Interviewer: The target is a DUF7673 domain-containing protein from Pseudomonadota: MATRAREREQRLQRLPEIRLEGEAALRRLLPIAQRDTGQSGVIARFLLNMYNGDRFPFDLTDLRRLDYDVFDDCMAVLKMDFQPEKEVHRYFQNGGAIWEQLAQDWNFKDFGNQGWR

The starting antibody Fv, numbered sequentially along each chain: VH: DVQLQESGPSLVKPSQTLSLTCSVTGDSITRRGWSWIRKFPGNRLEYMGYVNSRGLTYYNPSLKSRISITRDTSKNQYYLDLNSVTTEDTATYYCANGGHDYWGQGTLVTVSA VL: DIVLTQSPATLSVTPGNSVSLSCRASQSVSDSLHWYQQKSHESPRLLIKAASNLMSGIPSRFSGSGSGTDFTLSINSVETEDFGMYFCQQDFKDPVTFGGGTKLEIK

Co-folded model of the target and the binder:
Amino acid sequence: MATRAREREQRLQRLPEIRLEGEAALRRLLPIAQRDTGQSGVIARFLLNMYNGDRFPFDLTDLRRLDYDVFDDCMAVLKMDFQPEKEVHRYFQNGGAIWEQLAQDWNFKDFGNQGWR
Amino acid sequence: DVQLQESGPSLVKPSQTLSLTCSVTGDSITRRGWSWIRKFPGNRLEYMGYVNSRGLTYYNPSLKSRISITRDTSKNQYYLDLNSVTTEDTATYYCANGGHDYWGQGTLVTVSA
Amino acid sequence: DIVLTQSPATLSVTPGNSVSLSCRASQSVSDSLHWYQQKSHESPRLLIKAASNLMSGIPSRFSGSGSGTDFTLSINSVETEDFGMYFCQQDFKDPVTFGGGTKLEIK
């Protein structure tokens, strides 16, 4: 009882730092995803998955192709999104448009709900 | 069949801006990304920058304050501007698509007083 | 920046013999390593994309191998048209970088 309450309180105390680090990681990742580097496609698929997992599935083993710093940034985003304050695209002005443009630029298969009929 | 052709001055004075044009035939420049690469005397290659199919640009940090890559989709051309050149910018300049499977013939630009 | 070190700087070979050219990256580039040939007065020509994928129109005597930091371009039974410069290039992480090249010359 008391141990679980202390753990919850410690998690709450760390949320501001987790959110700060996660937002900074997001702001580093997006420009790389908009590039045409060997890691850019993995980062773009990761960010699109975080935005809409039904439309944009992600193979977790693709994370193995990332540089260490980029992998750590992906982990910081996941840590932030575990207890989200808002969706990942909402950290950017016009974020919805930015993410939809990312989807068009990479031309990934889009698994939207339209096809099950 | 994509073809690229560089054009521009072969001689530029120090402190001036080096301006080159890449003319593309066989595909629309809005369908691909496009790069500028240069080769210095002594066979050293340097990636200068890139413009993607939507017009977003990416510059090598070593050139970021001096480089600009633009395009004119109506002419199917893209451009390199390199400001404040020195003799160390003497090189053969190539345009290429983003996948680097199509290259221009290259143009030698000499920077000399 | 990721440094690509090519060795040897010059490789002398008799036509008909096979050779291997080395490219070593200062950190892992996964398979984002590409090989180019450049002959005198010509533009670079992409031979191998993503470590091992032979480009269309490139003779099958060319092959690539490796992953991470150590990469090899192999030419089985060198022909006289193969002499020239060979460069590796990574686009795994910005900035995109090239190796210093290996000159393949007739022995």

Designer: All structures and outcomes here are computed, not measured, and real binding may differ.

Interviewer: Does heavy-chain N52D with light-chain D91K bind more tightly or more loosely than the start?

Designer: More loosely, by prediction. In CDR-H2, Asn52 grazes target Gln34 and Asp105; in CDR-L3, Asp91 makes a backbone hydrogen bond with target Gly38. Both changes alter charge, but the variant has no reliable pose to explain the loss.

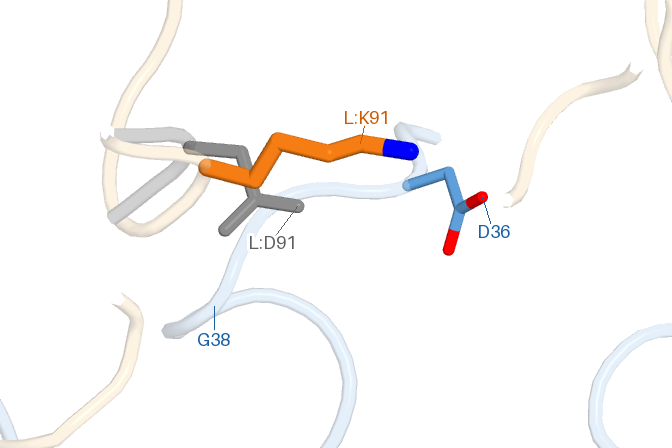
Light-chain D91K overlaid on the earlier pose, with the old side chain gray, the new orange, and target Asp36 and Gly38 blue. Each close-up shows one of several predicted models, with close polar atoms joined by dashes; some don't hold up in repeat predictions, and the text doesn't count them.

Interviewer: Evaluate heavy-chain Y58W with light-chain D91E.

Designer: It probably underperforms the start. Tyr58 rests against target Arg35, and Asp91 meets target Gly38. Larger replacements may crowd these sites, though the pose is too uncertain to tell.

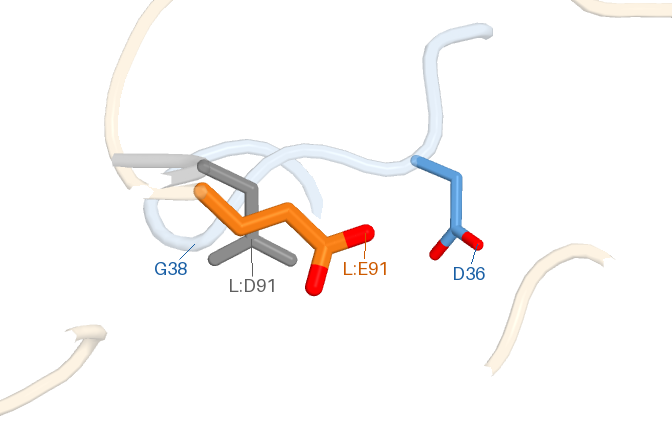
Light-chain D91E overlaid on the earlier pose, near target Asp36 and Gly38.

Interviewer: Any binding penalty from heavy-chain Y50F/R54S with light-chain V96F?

Designer: None; a large predicted bonus makes this the current lead. Phe50 keeps tyrosine's contact with target Asp36 and adds Arg35. Ser54 trades arginine's hydrogen bond to target Gln104 for contact with Gln101, while neighbouring Ser53 gains a bond to target Asp105. Phe96 covers target Arg35, Asp36 and Thr37, where valine had no lasting contact. Better filling around that loop may help, but no change is isolated.

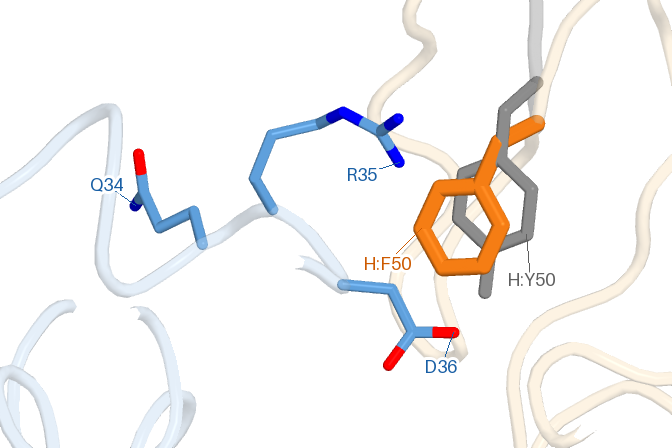
Heavy-chain Y50F beside target Gln34, Arg35 and Asp36.

Interviewer: What's the effect of heavy-chain L56A with light-chain D31N/F92S?

Designer: Negative, and strongly so in the prediction. Leu56 lies by target Gln34, Asp31 forms a salt bridge with target Arg65, and Phe92 sits against target Gln39 and Asp67. The changes remove a charge and hydrophobic bulk, and no dependable pose emerges.

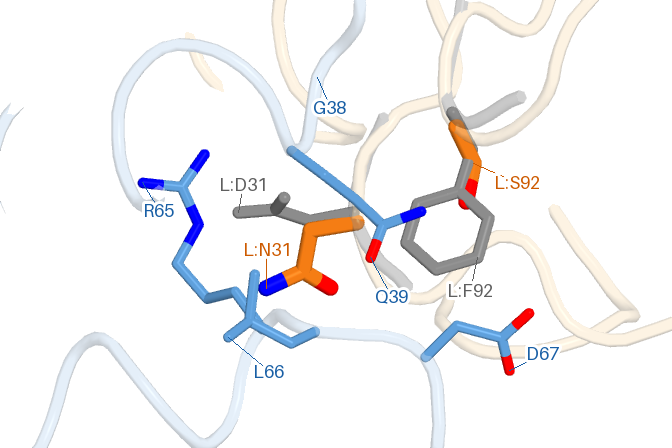
Light-chain D31N/F92S overlaid on the earlier pose, near target Gln39, Arg65 and Asp67.

Interviewer: Tighter or looser with heavy-chain F50Y and light-chain N53T?

Designer: Tighter, as modelled, so this becomes the current lead. Tyr50 meets target Arg35 and Asp36 as phenylalanine did, and light-chain position 53 stays off the target. Light-chain Asp31 adds packing against target Arg65, but the contacts explain little.

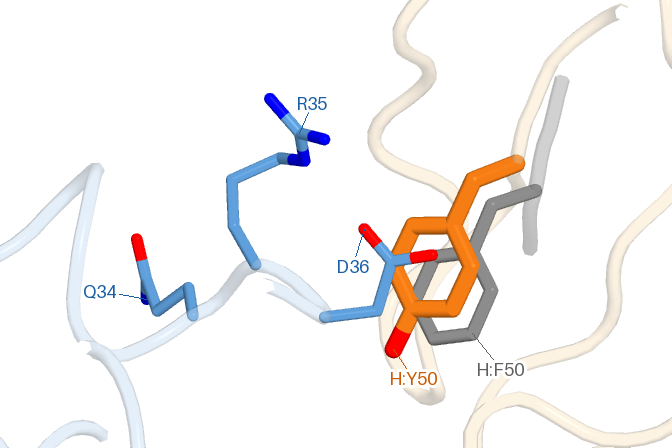
Heavy-chain F50Y near target Gln34, Arg35 and Asp36.

Interviewer: How does heavy-chain N52G/L56I with light-chain S30N/D31P compare?

Designer: It probably underperforms the current lead. Ile56 sits closer against target Gln34, but Gly52 loses the hydrogen bond to that residue's backbone. In CDR-L1, Asn30 loses serine's bond to the target's Arg65 backbone, and uncharged Pro31 loses the salt bridge. Those polar losses plausibly outweigh the packing.

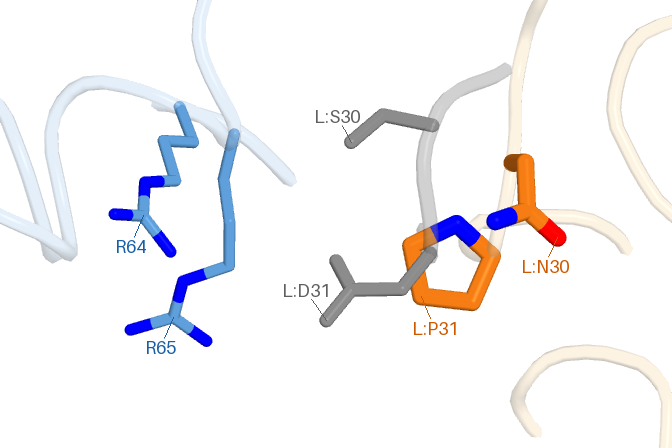
Light-chain S30N/D31P near target Arg64 and Arg65.

Interviewer: Any penalty from heavy-chain Y50F/S54N with light-chain S30N/A50P?

Designer: None; it's a predicted bonus, and becomes the current lead. With Asp31 beside it, Asn30 hydrogen-bonds to the backbone of target Leu66 as well as Arg65, and leans on Arg65, which may help. Phe50 keeps the same contacts, while Asn54 and light-chain Pro50 only brush the target.

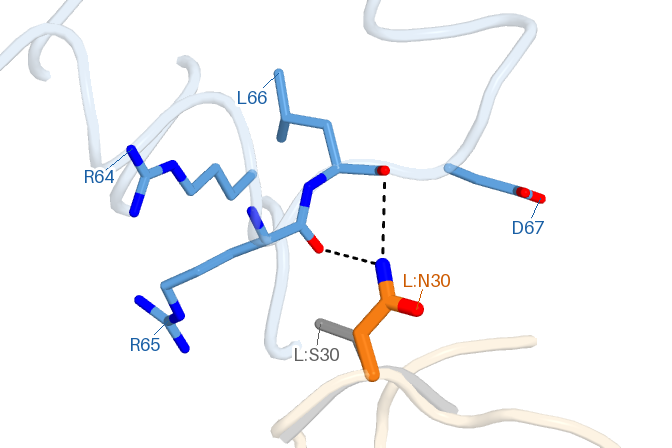
Light-chain S30N beside target Arg65 and Leu66.

Interviewer: What's the effect of heavy-chain S53G/Y58N with light-chain D31S?

Designer: Strongly negative, by prediction. Gly53 bonds to target Asp105 through its backbone but loses serine's packing on Gln101. Asn58 still meets target Arg35 and adds a hydrogen bond. Ser31 gives up the salt bridge to target Arg65, one plausible cost.

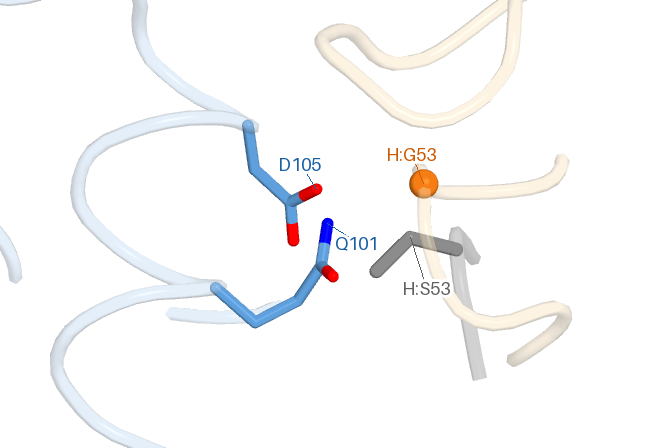
Heavy-chain S53G near target Gln101 and Asp105.

Interviewer: Tighter or looser with heavy-chain R32G and light-chain S32F?

Designer: Predicted tighter, and it becomes the current lead. In CDR-H1, arginine's hydrogen bond to the target's Gln104 backbone gives way to one from glycine's backbone to Asp105. Phe32 lies against target Gly38, Gln39 and Arg65, which serine only skimmed. Glycine may allow a closer approach while the ring fills a gap; either could contribute.

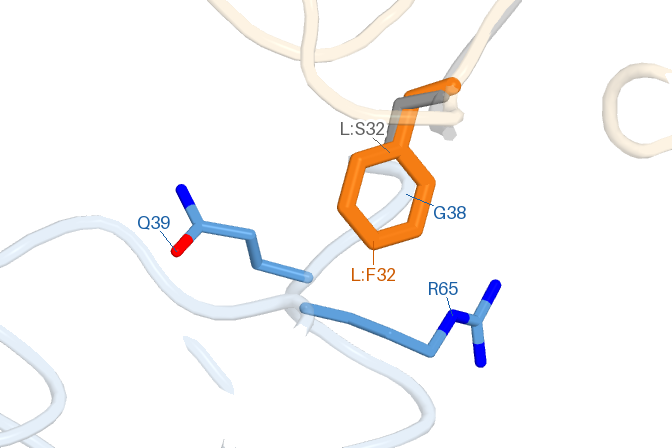
Light-chain S32F against target Gly38, Gln39 and Arg65.

Interviewer: Evaluate heavy-chain G32A/F50Y with light-chain D31Y/F96P.

Designer: It probably falls far below the current lead. Ala32 loses the bond to target Asp105, while Tyr50 keeps its packing. Tyr31 touches target Arg65 without a salt bridge, and Pro96 gives up the ring's contact with target Asp36 and Thr37. Three separate sites appear to weaken together.

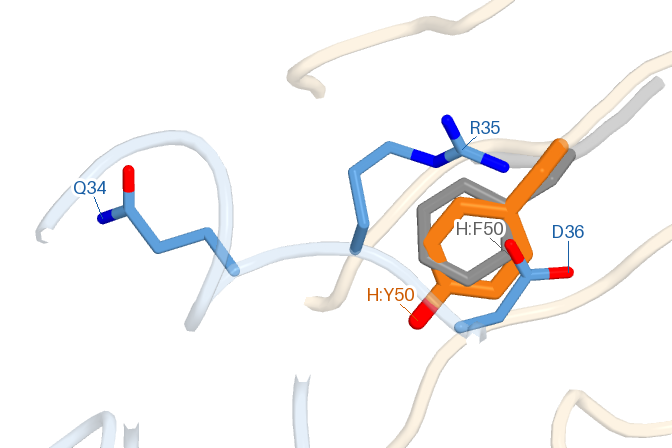
Heavy-chain F50Y by target Gln34, Arg35 and Asp36.

Interviewer: Any penalty from heavy-chain G32D/N52L/L56F with light-chain D31Q?

Designer: Yes, a large predicted one, with no trustworthy pose. Asp32 might repel target Asp105, which glycine bonded. Leu52 lacks the amide that bonded the target's Gln34 backbone, Phe56 adds bulk at a marginal contact, and Gln31 has no charge for target Arg65.

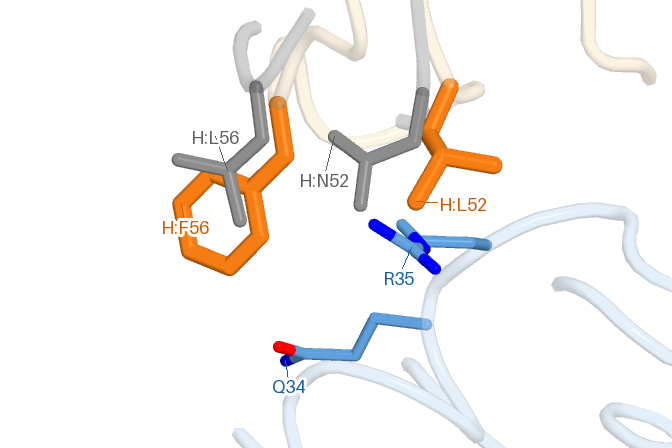
Heavy-chain N52L/L56F near target Gln34 and Arg35.

Interviewer: Light-chain D31L/F92I?

Designer: Negative, as computed. Leu31 loses the salt bridge and hardly reaches target Arg65. Ile92 keeps contact with target Gln39 but not Asp67, suggesting it spans less than the ring.

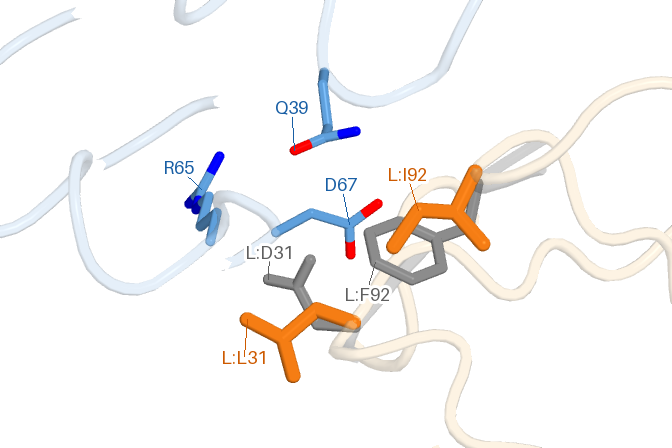
Light-chain D31L/F92I near target Gln39, Arg65 and Asp67.

Interviewer: Tighter or looser with heavy-chain F50Y and light-chain D91R?

Designer: Much looser, in the prediction. Tyr50 adds hydrogen bonds to the target's Gln34 and Arg35 backbone. Arg91 keeps the backbone pairing with target Gly38 and reaches the Asp36 backbone, but loses aspartate's side-chain bond to Gly38 and its packing on Thr37. A short acid seems to suit this turn better.

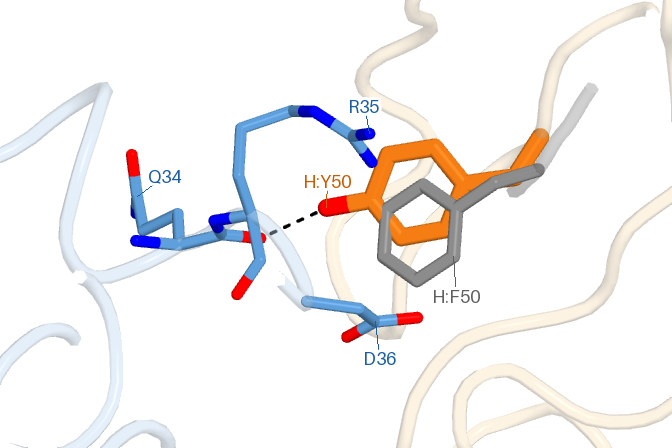
Heavy-chain F50Y with target Gln34, Arg35 and Asp36.

Interviewer: Evaluate light-chain F92M/D94Y.

Designer: It probably underperforms the current lead. Met92 holds target Gln39 but loses Asp67. Tyr94 lies against target Arg35 and Thr37 and hydrogen-bonds to Asp36, but forfeits the salt bridge with Arg35. Light-chain Asp91 also loses contacts, so the new ring may disturb its neighbours.

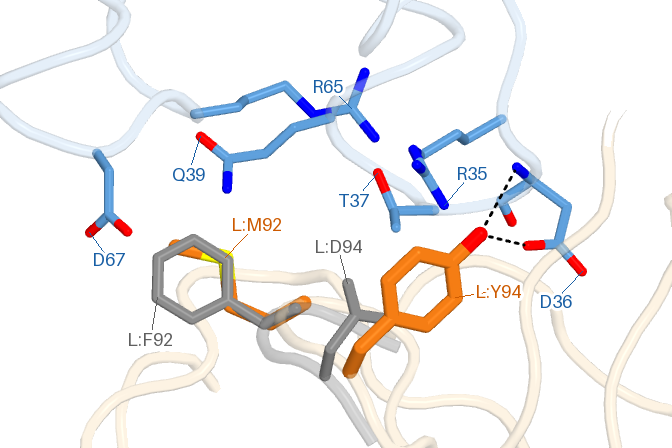
Light-chain F92M/D94Y near target Arg35, Asp36, Gln39 and Asp67.

Interviewer: Any penalty from heavy-chain T30E/F50Y?

Designer: None predicted, and no bonus either, so the current lead stays. Position 30 bonds to target Gln101 through its backbone, which glutamate preserves. Tyr50 adds a bond to the target's Gln34 backbone without evident benefit. That points to D91R as the earlier liability.

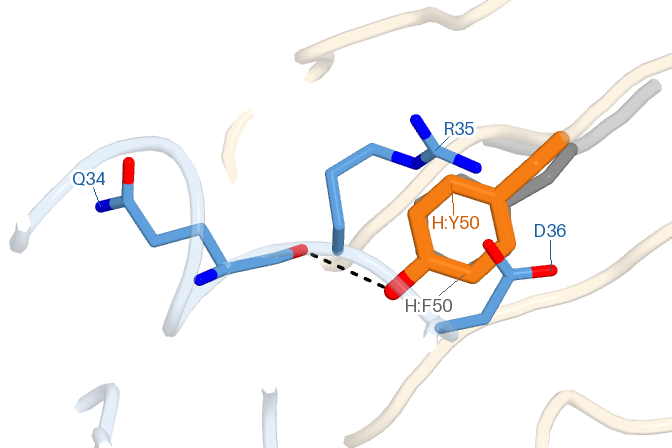
Heavy-chain F50Y alongside target Gln34, Arg35 and Asp36.

Interviewer: What's the effect of heavy-chain F50Y/D101Y with light-chain D91R?

Designer: Strongly negative, as modelled. Position 101, in CDR-H3, makes no stable target contact with either residue. Tyr50 again adds bonds to the target's backbone, while Arg91 again loses Thr37 and the side-chain bond to Gly38, strengthening the suspicion of arginine.

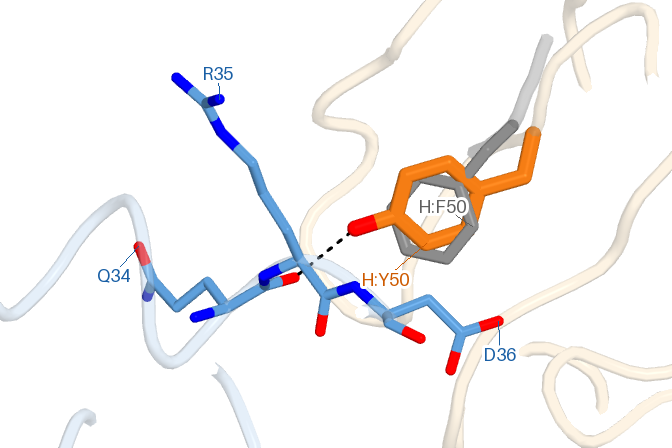
Heavy-chain F50Y next to target Gln34, Arg35 and Asp36.

Interviewer: Tighter or looser with heavy-chain G32R/N52D and light-chain D91V/F96L?

Designer: Far looser, by prediction, and the pose moves. Arg32 replaces the backbone bond to target Asp105 with a salt bridge, but Asp52 leaves target Gln34 for Pro31. Val91 cannot make the side-chain bond to target Gly38, and Leu96 keeps Thr37 but loses Asp36. One new charge pair apparently cannot compensate.

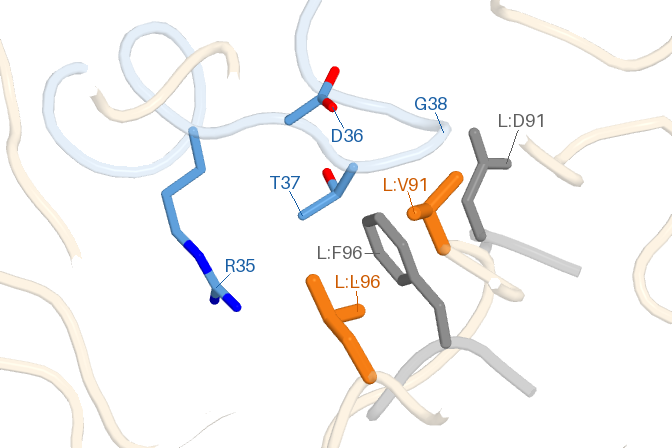
Light-chain D91V/F96L near target Asp36, Thr37 and Gly38.

Interviewer: Evaluate heavy-chain L56I with light-chain F32P.

Designer: It probably underperforms the current lead. Ile56, like leucine, only grazes target Gln34. Pro32 retains target Gly38 but loses Gln39 and Arg65, so the missing ring is the likelier cause.

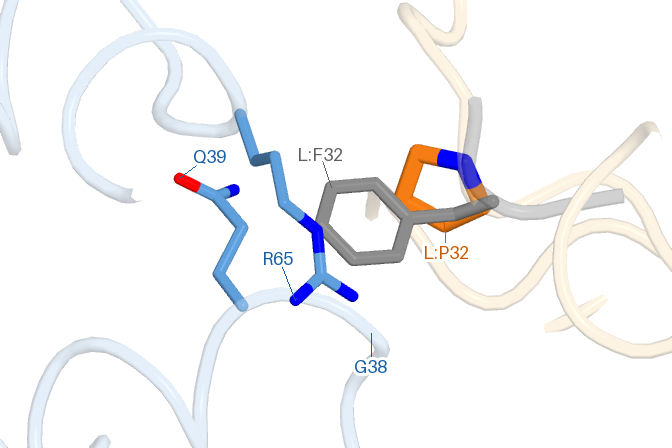
Light-chain F32P near target Gly38, Gln39 and Arg65.

Interviewer: Which design comes out best overall?

Designer: The one carrying heavy-chain R32G/Y50F/R54N and light-chain S30N/S32F/A50P/N53T/V96F, predicted to bind far better than the start: VH: DVQLQESGPSLVKPSQTLSLTCSVTGDSITRGGWSWIRKFPGNRLEYMGFVNSNGLTYYNPSLKSRISITRDTSKNQYYLDLNSVTTEDTATYYCANGGHDYWGQGTLVTVSA VL: DIVLTQSPATLSVTPGNSVSLSCRASQSVNDFLHWYQQKSHESPRLLIKPASTLMSGIPSRFSGSGSGTDFTLSINSVETEDFGMYFCQQDFKDPFTFGGGTKLEIK

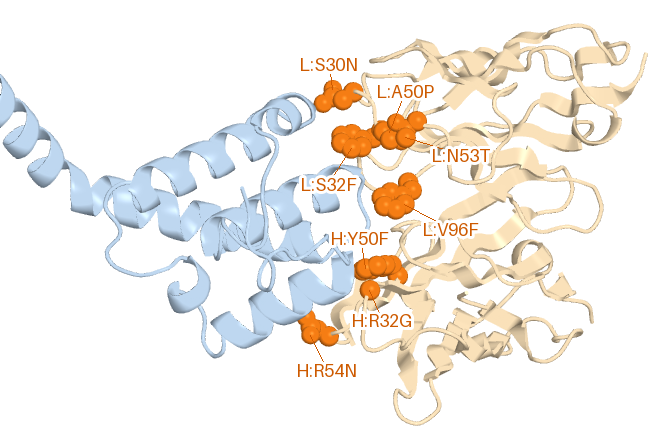
The final complex, with the target pale blue, the binder pale orange and changed side chains as orange spheres.

Interviewer: What does this target want from a binder?

Designer: The predictions favor acids facing its arginines, with aromatic rings alongside. On the light chain, that means Asp31 for target Arg65, Asp94 for target Arg35, and short Asp91 at target Gly38, with Lys93 pairing with target Asp67. Phenylalanines at light-chain 32, 92 and 96 cover the target's Asp36 to Gln39 stretch and reach Arg65 and Asp67, while light-chain Asn30 bonds the Arg65 backbone.

On the heavy chain, they favor phenylalanine or tyrosine at 50 against target Arg35 and Asp36, and Asn52 for the target's Gln34 backbone. Small Gly32 and Ser53 suit the target helix bearing Gln101 and Asp105.

They disfavor removing those acids, lengthening light-chain 91 or making it positive, and replacing the light-chain rings with non-aromatic residues. Because changes always come in combination, these preferences remain inferences.